The starting design is an antibody Fv modelled against an antibiotic biosynthesis monooxygenase from a Flavobacteriales bacterium.

Target: MFAKTPKPPYFTVVFTSQRTRVEEGYTEMNDSLWNDAQKLGGFLGSESLRNEDGFGVTVLYFKDMETIQEWSKYQKHLRTKEMGKRKWYEGYRVRIGKVEREYGMG

Starting design: VH: DVQLKQSGSSLVQPSQSLSVTCTVSGFSLTRYFIHWVRQSPGKGLEWLGVIYSDDDKRYNAAFISRLSITKDNSKSQVFFKMNSLQARDTAIYYCARLERKGPGGYRSDYWGQGTSVTVSS VL: DIQVTQTPSSLSASLGGKVTITCKTSQDIVNNLAWYQHKPGKGPRLLIHYADDLEPGIPSRFSGSGSGRDYSFSISNLEPEDIATYYCLQLYRRFTFGGGTKLEIK

Modelled complex:
Amino acid sequence: MFAKTPKPPYFTVVFTSQRTRVEEGYTEMNDSLWNDAQKLGGFLGSESLRNEDGFGVTVLYFKDMETIQEWSKYQKHLRTKEMGKRKWYEGYRVRIGKVEREYGMG
Amino acid sequence: DVQLKQSGSSLVQPSQSLSVTCTVSGFSLTRYFIHWVRQSPGKGLEWLGVIYSDDDKRYNAAFISRLSITKDNSKSQVFFKMNSLQARDTAIYYCARLERKGPGGYRSDYWGQGTSVTVSS
Amino acid sequence: DIQVTQTPSSLSASLGGKVTITCKTSQDIVNNLAWYQHKPGKGPRLLIHYADDLEPGIPSRFSGSGSGRDYSFSISNLEPEDIATYYCLQLYRRFTFGGGTKLEIK
């Protein structure tokens, strides 16, 4: 199920991560992050997949860097987020890119 | 099934306050946002405000000085209060679950039945 | 707040004909625009979201287009049931309805 993005340019945030086996509190944290994104008209959607070993990728789409900065300010659990990253993830990478062109099928 | 049920119609005297309760079922107020919209003969549809799942709020600038939206998650109720009503505030008031967009690009609207409010004279 | 100018305020058209309604916004809303049908005694009915996405169950004779600050809505092959008032809604920030377009069929 593809995110419906406008014509480029726009921005991506690519979050790759390896989960721990800890599930406590993760759903609440994840729901809070997605609710904050839904407040932003510059949030253009996302695509996500995680395998059985806990390695996953989420690609978020944003209109501009200002929207990404506003997204980062809506961290309701800033202290919990820092501690939770060690609790829920063994590791992760965040890459921010600009989409200059797109094409596709289907 | 998703439902939004509103408190009944009211007749309000000028300068009095309006209170409307929206009781929701089929979803949690901790995961969804509730908007308020009115329909009046003079101005058609007007968006009044939203209460987000985390209790953050946004109000239409024209109403911010006299509007208050609150909720009780455990009772599945959203409370709309508007002060200092005048004749031009005669309208049908709706609560609604309006979604900007979800994954896959489709969204669903859910509207309450409306609360008819008449401001006398 | 984002200003929305909807034109025309009223229309009269023949059965089987086509009408077009426009909405202009005071800033780029990145296709965060919806079109609603409103009939007396009923709540608003969502027809189109994200500028051009038809809601399930809505006939294909309804269509939307546009981007940025300029959006259009059309009904082709007009039927008597299409008598209604139509509104656009910008959903980018602190939502704003257009002024509405009252459609009559002569």

H: and L: mark the binder's heavy and light chains, each numbered sequentially; unprefixed residues belong to the target. The heavy chain sits on the helical stretch from Asp31 to Lys39, while the light chain covers Lys4, Pro6 and the Gly41 loop. All structures and binding effects here are computed, not measured. Each round alters the best design so far, called the parent.

## Round 1

Problem: H:Phe33 packs against Asn35 and Gln38, H:Ser53 hydrogen-bonds to Asn35, and L:Asp53 forms a salt bridge with Lys4. If we introduce H:Phe33Val/H:Ser53Gly/L:Asp53Glu, does predicted binding go down?

Solution: Yes, it drops. L:Glu53 keeps the salt bridge, but H:Val33 loses steady contact and H:Gly53 only grazes Asn35. The smaller residues probably leave the helix underpacked.

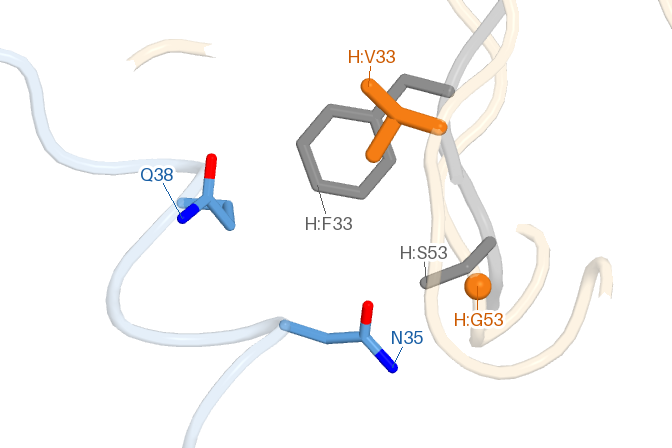
H:Phe33Val/H:Ser53Gly near Asn35 and Gln38, with old side chains gray, new ones orange and target residues blue. In every panel, a dashed line is a polar contact in that particular model; the discussion ignores those that don't recur across predictions.

## Round 2

Problem: H:Tyr52 rests on Lys39. L:Tyr50 packs on Lys4 and hydrogen-bonds to its backbone, beside the L:Asp53 salt bridge. True or false: H:Tyr52His/L:Tyr50Leu/L:Asp53Phe and the parent are predicted to bind about equally?

Solution: False; the variant scores worse. H:His52 still meets Lys39, but L:Leu50 disengages and L:Phe53 merely brushes Lys4. Taking polar partners from that lysine is the likely cost.

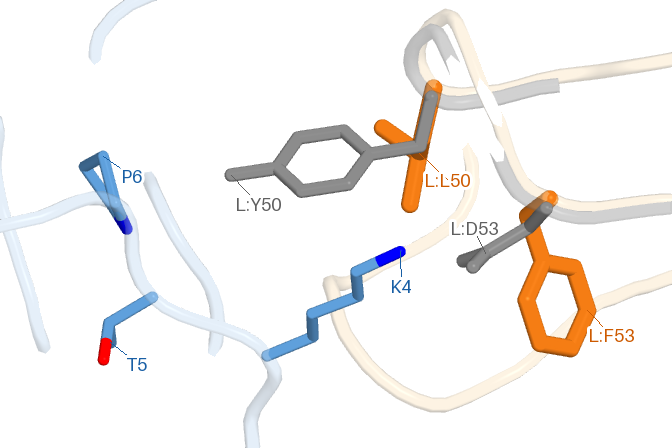
L:Tyr50Leu/L:Asp53Phe beside Lys4, Thr5 and Pro6.

## Round 3

Problem: H:Tyr52 touches Lys39, L:Tyr50 holds Lys4, and L:Tyr92 lies against Gly41 and Gly42. Does H:Tyr52Leu/L:Tyr50Phe/L:Tyr92Leu compromise predicted binding?

Solution: Yes, severely, and no reliable pose emerges. Lost rings or lost hydroxyls could be responsible.

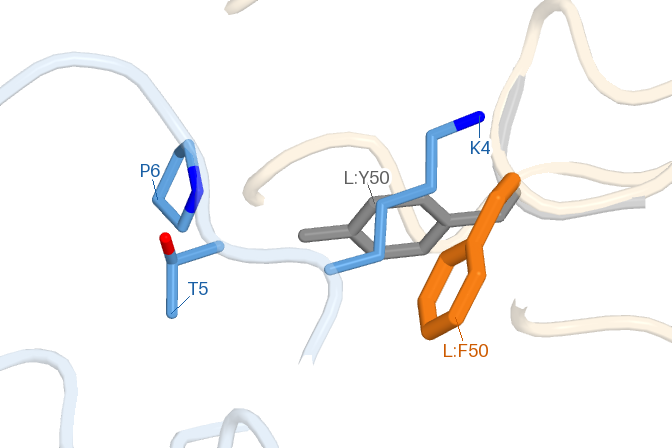
L:Tyr50Phe overlaid on the parent's pose, near Lys4, Thr5 and Pro6.

## Round 4

Problem: H:Asp56 grazes Lys39, H:Pro103 has no steady contact, and L:Tyr92 covers Gly41 and Gly42. Imagine a version differing only by H:Asp56Met/H:Pro103Leu/L:Tyr92Leu. How would its predicted affinity compare?

Solution: It is far lower, with no dependable placement. L:Tyr92Leu, shared with round 3, is a suspect: glycines expose backbone that a flat ring can cover well.

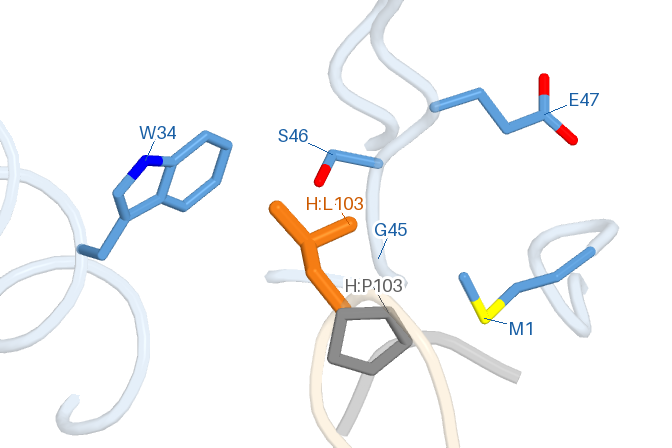
H:Pro103Leu overlaid on the parent's pose, with Met1, Trp34, Gly45, Ser46 and Glu47.

## Round 5

Problem: H:Arg31 forms a salt bridge with Asp31, H:Phe33 packs on Asn35 and Gln38, and H:Tyr52 meets Lys39. Does H:Arg31Asn/H:Phe33Asn/H:Tyr52Lys lower predicted binding?

Solution: Yes, sharply, leaving the pose uncertain. Plausibly, the helix loses both a charge partner and aromatic cover, while the new lysine may repel Lys39.

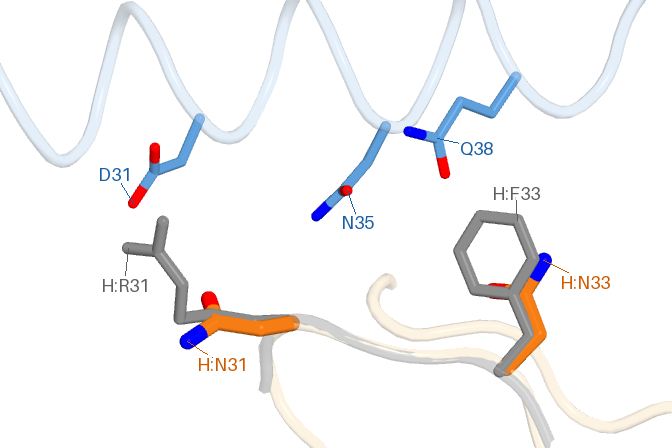
H:Arg31Asn/H:Phe33Asn overlaid on the parent's pose, by Asp31, Asn35 and Gln38.

## Round 6

Problem: H:Arg100 hydrogen-bonds to the Gln38 and Lys39 backbone and packs on Gly41. L:Asp28 brushes Lys63, and L:Tyr50 holds Lys4. True or false: H:Arg100Phe/L:Asp28Glu/L:Tyr50Trp leaves predicted binding about equal?

Solution: True, so the parent stays. H:Phe100 and L:Glu28 make no steady contact, while L:Trp50 packs on Lys4 and Thr5. Either the arginine's bonds matter little or the larger ring compensates.

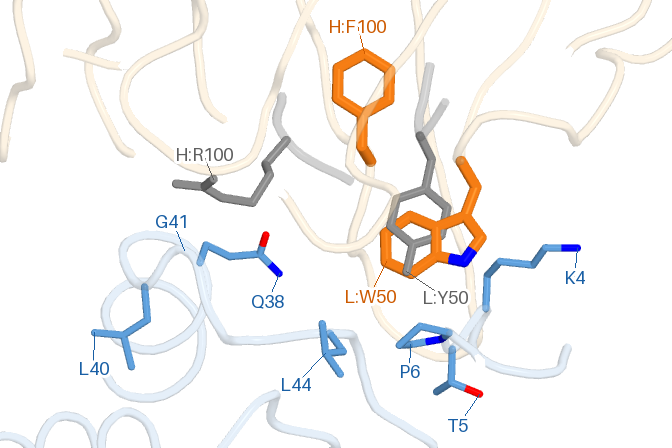
L:Tyr50Trp/H:Arg100Phe with Lys4, Thr5, Pro6, Gln38, Leu40, Gly41 and Leu44.

## Round 7

Problem: H:Asp56 just reaches Lys39, H:Arg100 bonds to the Gln38 and Lys39 backbone, and H:Gly104 skims Met1 and Phe2. Does H:Asp56Glu/H:Arg100Lys/H:Gly104Pro compromise predicted binding?

Solution: No, it improves, and this becomes the parent. H:Glu56 forms a salt bridge with Lys39, perhaps through its extra reach. H:Lys100 bonds to the Gln38 and Leu40 backbone, and H:Pro104 grazes Met1 and may stiffen its own loop. Their separate contributions are unknown.

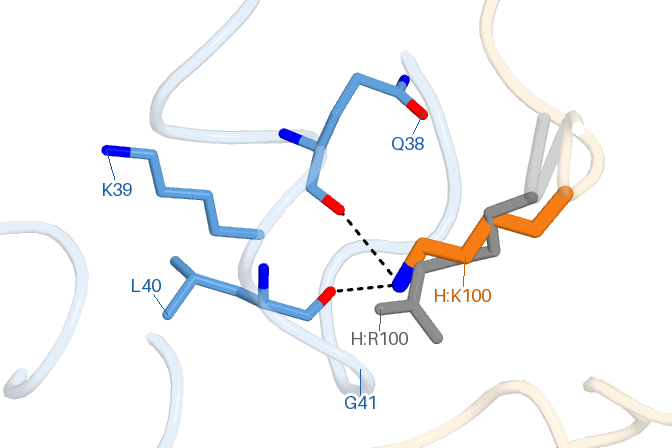
H:Arg100Lys beside Gln38, Lys39, Leu40 and Gly41.

## Round 8

Problem: H:Ser53 bonds to Asn35, and H:Gly105 has no steady contact. L:Tyr92 covers Gly41 and Gly42, now with a backbone-to-backbone hydrogen bond to Gly41. How would predicted affinity compare with H:Ser53Lys/H:Gly105Ser/L:Tyr92Pro?

Solution: It is much lower, without a trustworthy pose. Proline has neither an aromatic ring nor a backbone NH, so it may suit the glycine loop poorly, though the other swaps could contribute.

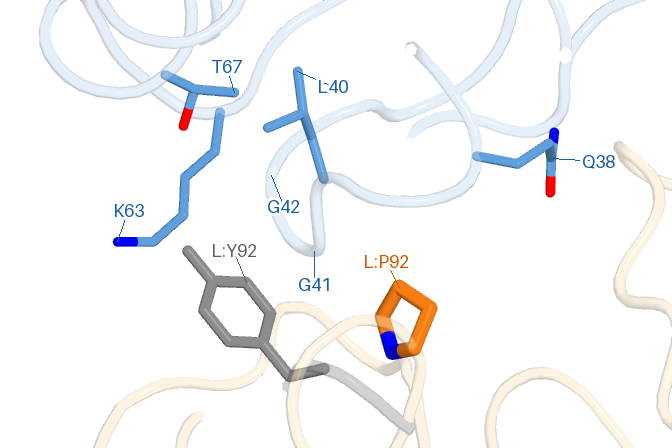
L:Tyr92Pro overlaid on the parent's pose, with Gln38, Leu40, Gly41, Gly42, Lys63 and Thr67.

## Round 9

Problem: H:Gly102 and H:Pro103 lack steady contacts, while L:Val30 packs on Leu44 and Lys63. If we introduce H:Gly102Ser/H:Pro103Leu/L:Val30Gly, does predicted binding go down?

Solution: Yes, steeply. The new heavy-chain residues gain nothing, L:Gly30 scarcely reaches Leu44 and Lys63, and H:Lys100 loses its Gln38 bond. Lost hydrophobic packing and an altered CDR-H3 shape are both plausible causes.

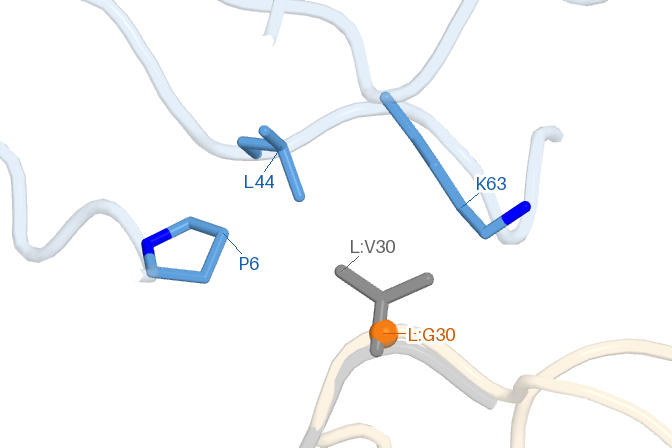
L:Val30Gly near Pro6, Leu44 and Lys63.

## Round 10

Problem: H:Phe33 lies on Asn35 and Gln38, H:Ser53 bonds to Asn35, and L:Tyr50 holds Lys4. True or false: H:Phe33Tyr/H:Ser53Thr/L:Tyr50Trp is expected to bind about as well as the parent?

Solution: False; it does worse. Yet H:Tyr33 bonds to the Asn35 and Asp36 backbone, H:Thr53 bonds to Asp36, and L:Trp50 keeps Lys4 and adds Leu44. Packing lost from L:Asp28 on Lys63 and L:Tyr92 on Gly42 may offset these gains, but the contacts give no clear explanation.

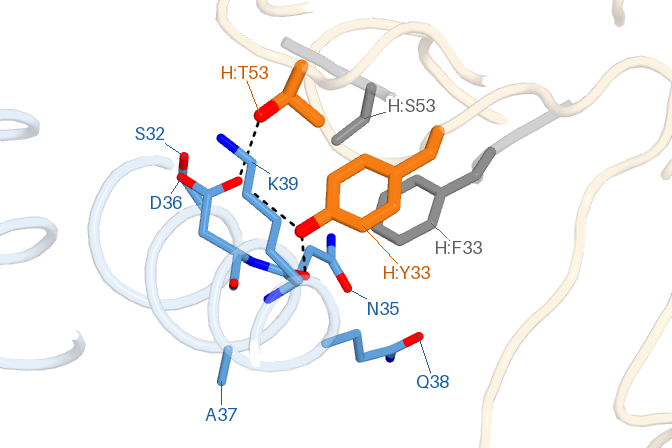
H:Phe33Tyr/H:Ser53Thr with Ser32 and the stretch from Asn35 to Lys39.

## Round 11

Problem: H:Arg31 pairs with Asp31, H:Phe33 touches Asn35 and Gln38, and H:Tyr52 rests on Lys39. Does H:Arg31Tyr/H:Phe33Met/H:Tyr52Ser compromise predicted binding?

Solution: Yes, heavily, and the model finds no convincing placement. As in round 5, these positions appear important to holding the helix, at least as a group.

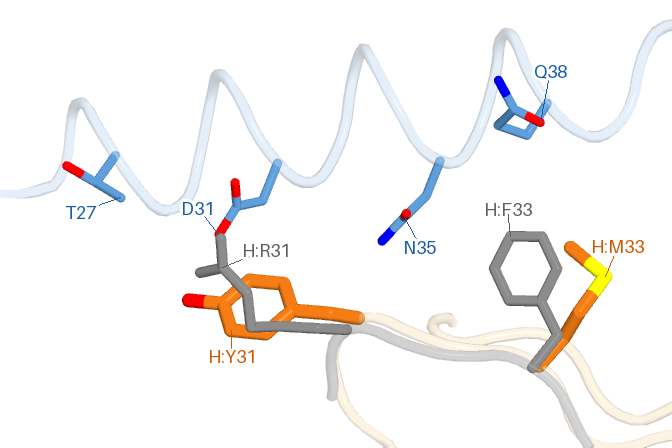
H:Arg31Tyr/H:Phe33Met overlaid on the parent's pose, near Thr27, Asp31, Asn35 and Gln38.

## Round 12

Problem: H:Arg31 engages Asp31, L:Tyr50 holds Lys4, and L:Tyr92 covers Gly41 and Gly42. Imagine a version carrying H:Arg31Tyr/L:Tyr50Ile/L:Tyr92Asp. How would its predicted affinity compare?

Solution: It is far lower, and the pose is unresolved. A salt bridge and both rings go together, probably weakening separate parts of the site.

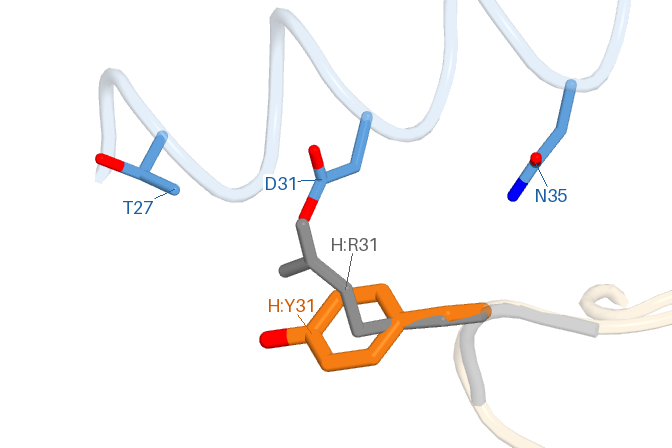
H:Arg31Tyr overlaid on the parent's pose, by Thr27, Asp31 and Asn35.

## Round 13

Problem: H:Phe33 packs on Asn35 and Gln38, H:Arg58 brushes Lys39, and L:Asp52 forms a salt bridge with Lys4. Does predicted binding fall with H:Phe33Thr/H:Arg58Tyr/L:Asp52Glu?

Solution: Yes, greatly, and the pose shifts. L:Glu52 preserves its salt bridge, but H:Thr33 and H:Tyr58 make no steady contact. Like valine earlier, threonine seems too short to reach the helix.

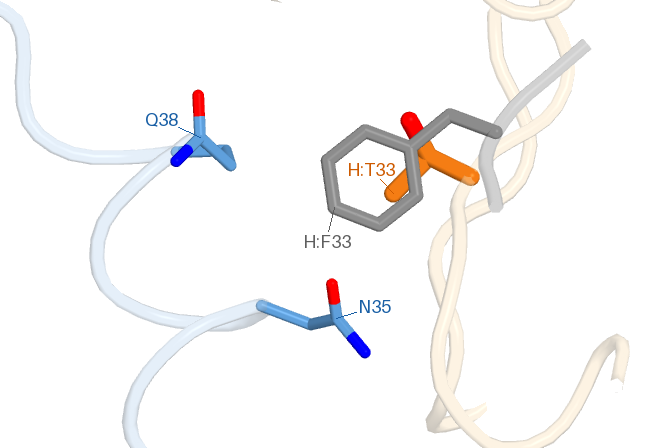
H:Phe33Thr near Asn35 and Gln38.

## Round 14

Problem: H:Pro103 and H:Tyr106 have no steady contacts, and L:Asn32 hydrogen-bonds to the Gly41 backbone. True or false: H:Pro103Arg/H:Tyr106Glu/L:Asn32Lys is predicted to match the parent?

Solution: False; it does better and becomes the parent. L:Lys32 packs on Gly41 and bonds to the backbone of Gly41 and Phe43, where a long amine-tipped side chain may suit exposed carbonyls. H:Arg103 only skims Met1, and H:Glu106 stays clear, though either could act indirectly. H:Lys100 loses its backbone bonds, suggesting they are dispensable.

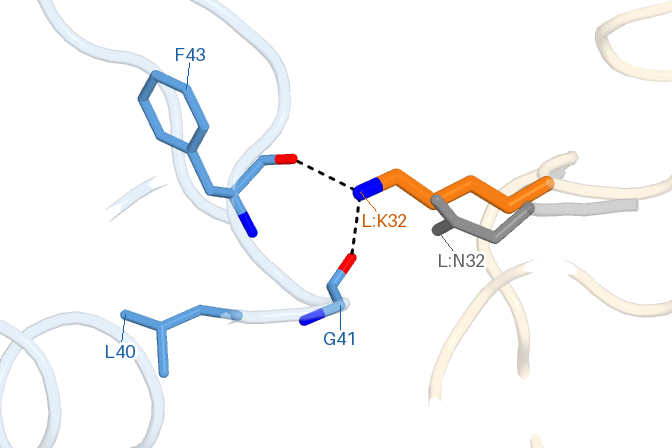
L:Asn32Lys beside Leu40, Gly41 and Phe43.

## Round 15

Problem: H:Phe33 now packs only on Gln38, H:Ser53 bonds to Asn35, and L:Glu55 has no steady contact. Does H:Phe33Leu/H:Ser53Leu/L:Glu55Gln compromise predicted binding?

Solution: No, it is an improvement and the new parent. H:Leu33 packs on Trp34 and Gln38. H:Leu53 packs on Asp31, Trp34 and Asn35, with a backbone hydrogen bond to Asn35. H:Tyr52 gains Asn35 and Gln38, while L:Gln55 remains out of contact. Together, the leucines probably give the tryptophan a snug hydrophobic cover.

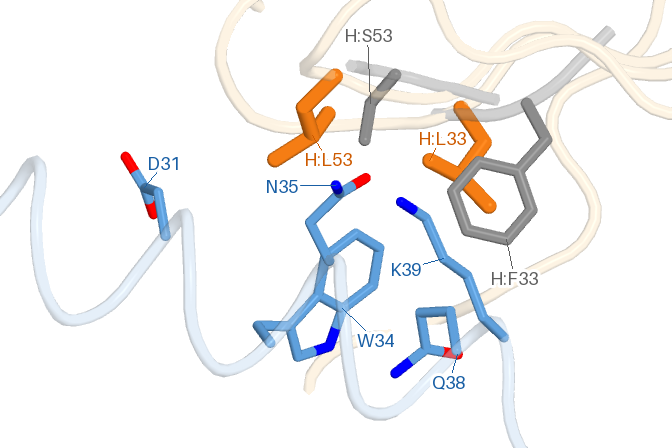
H:Phe33Leu/H:Ser53Leu against Asp31, Trp34, Asn35, Gln38 and Lys39.

## Round 16

Problem: H:Leu53 covers Asp31, Trp34 and Asn35, H:Glu56 pairs with Lys39, and H:Gly102 grazes Met1. How would predicted affinity compare with H:Leu53Ser/H:Glu56Asp/H:Gly102Ile?

Solution: It is much lower, so the parent stays. H:Asp56 keeps the salt bridge, showing that glutamate's length is not required for it. H:Ser53 bonds to Asn35, but its predecessor's packing is gone and H:Leu33 loses Trp34 and Gln38. The leucines may depend on each other, although H:Ile102, with no steady contact, could also distort its loop.

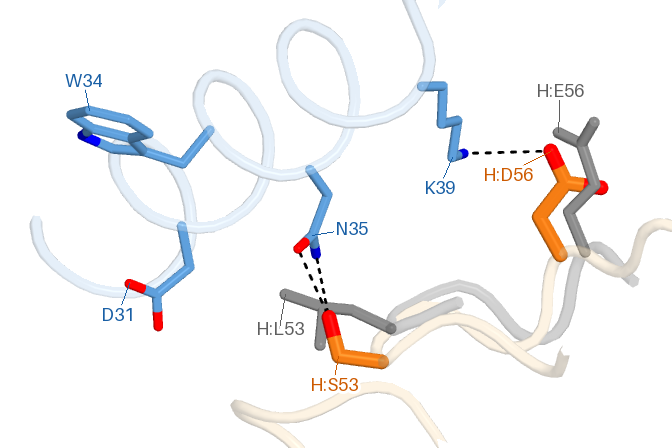
H:Leu53Ser/H:Glu56Asp with Asp31, Trp34, Asn35 and Lys39.

## What the target wants

The best design comes from round 15, carries the swaps of rounds 7 and 14, and is predicted to bind far better than the start, with a confidently modelled interface.

Final design: VH: DVQLKQSGSSLVQPSQSLSVTCTVSGFSLTRYLIHWVRQSPGKGLEWLGVIYLDDEKRYNAAFISRLSITKDNSKSQVFFKMNSLQARDTAIYYCARLEKKGRPGERSDYWGQGTSVTVSS VL: DIQVTQTPSSLSASLGGKVTITCKTSQDIVNKLAWYQHKPGKGPRLLIHYADDLQPGIPSRFSGSGSGRDYSFSISNLEPEDIATYYCLQLYRRFTFGGGTKLEIK

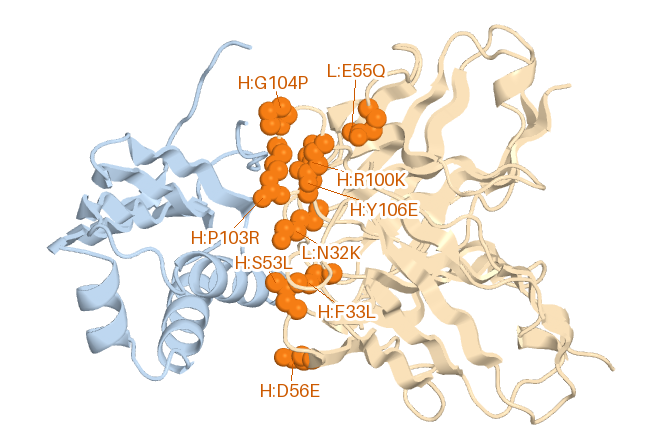
The final complex, with the target pale blue, the binder pale orange and side chains that differ from the start as orange spheres.

Because swaps always came in groups, preferences at single positions are inferences. On the helix, the predictions favor leucines at H:33 and H:53 around Trp34, with H:Tyr52 across Asn35, Gln38 and Lys39. They also favor complementary charges: H:Arg31 and H:Lys101 for Asp31, and H:Asp54 and H:Glu56 for Lys39.

On the light chain, they favor L:Lys32 and L:Tyr92 against the Gly41 loop, hydrophobic L:Val30 on Leu44 and Lys63, and an aromatic residue at L:50 with an acid at L:53 for Lys4.

They disfavor short side chains at H:33, glycine at L:30, and sets of swaps that remove H:Arg31, H:Tyr52 or L:Tyr92. Extra hydrogen bonds alone do not ensure better predicted binding; close packing with matched charges is the better guide.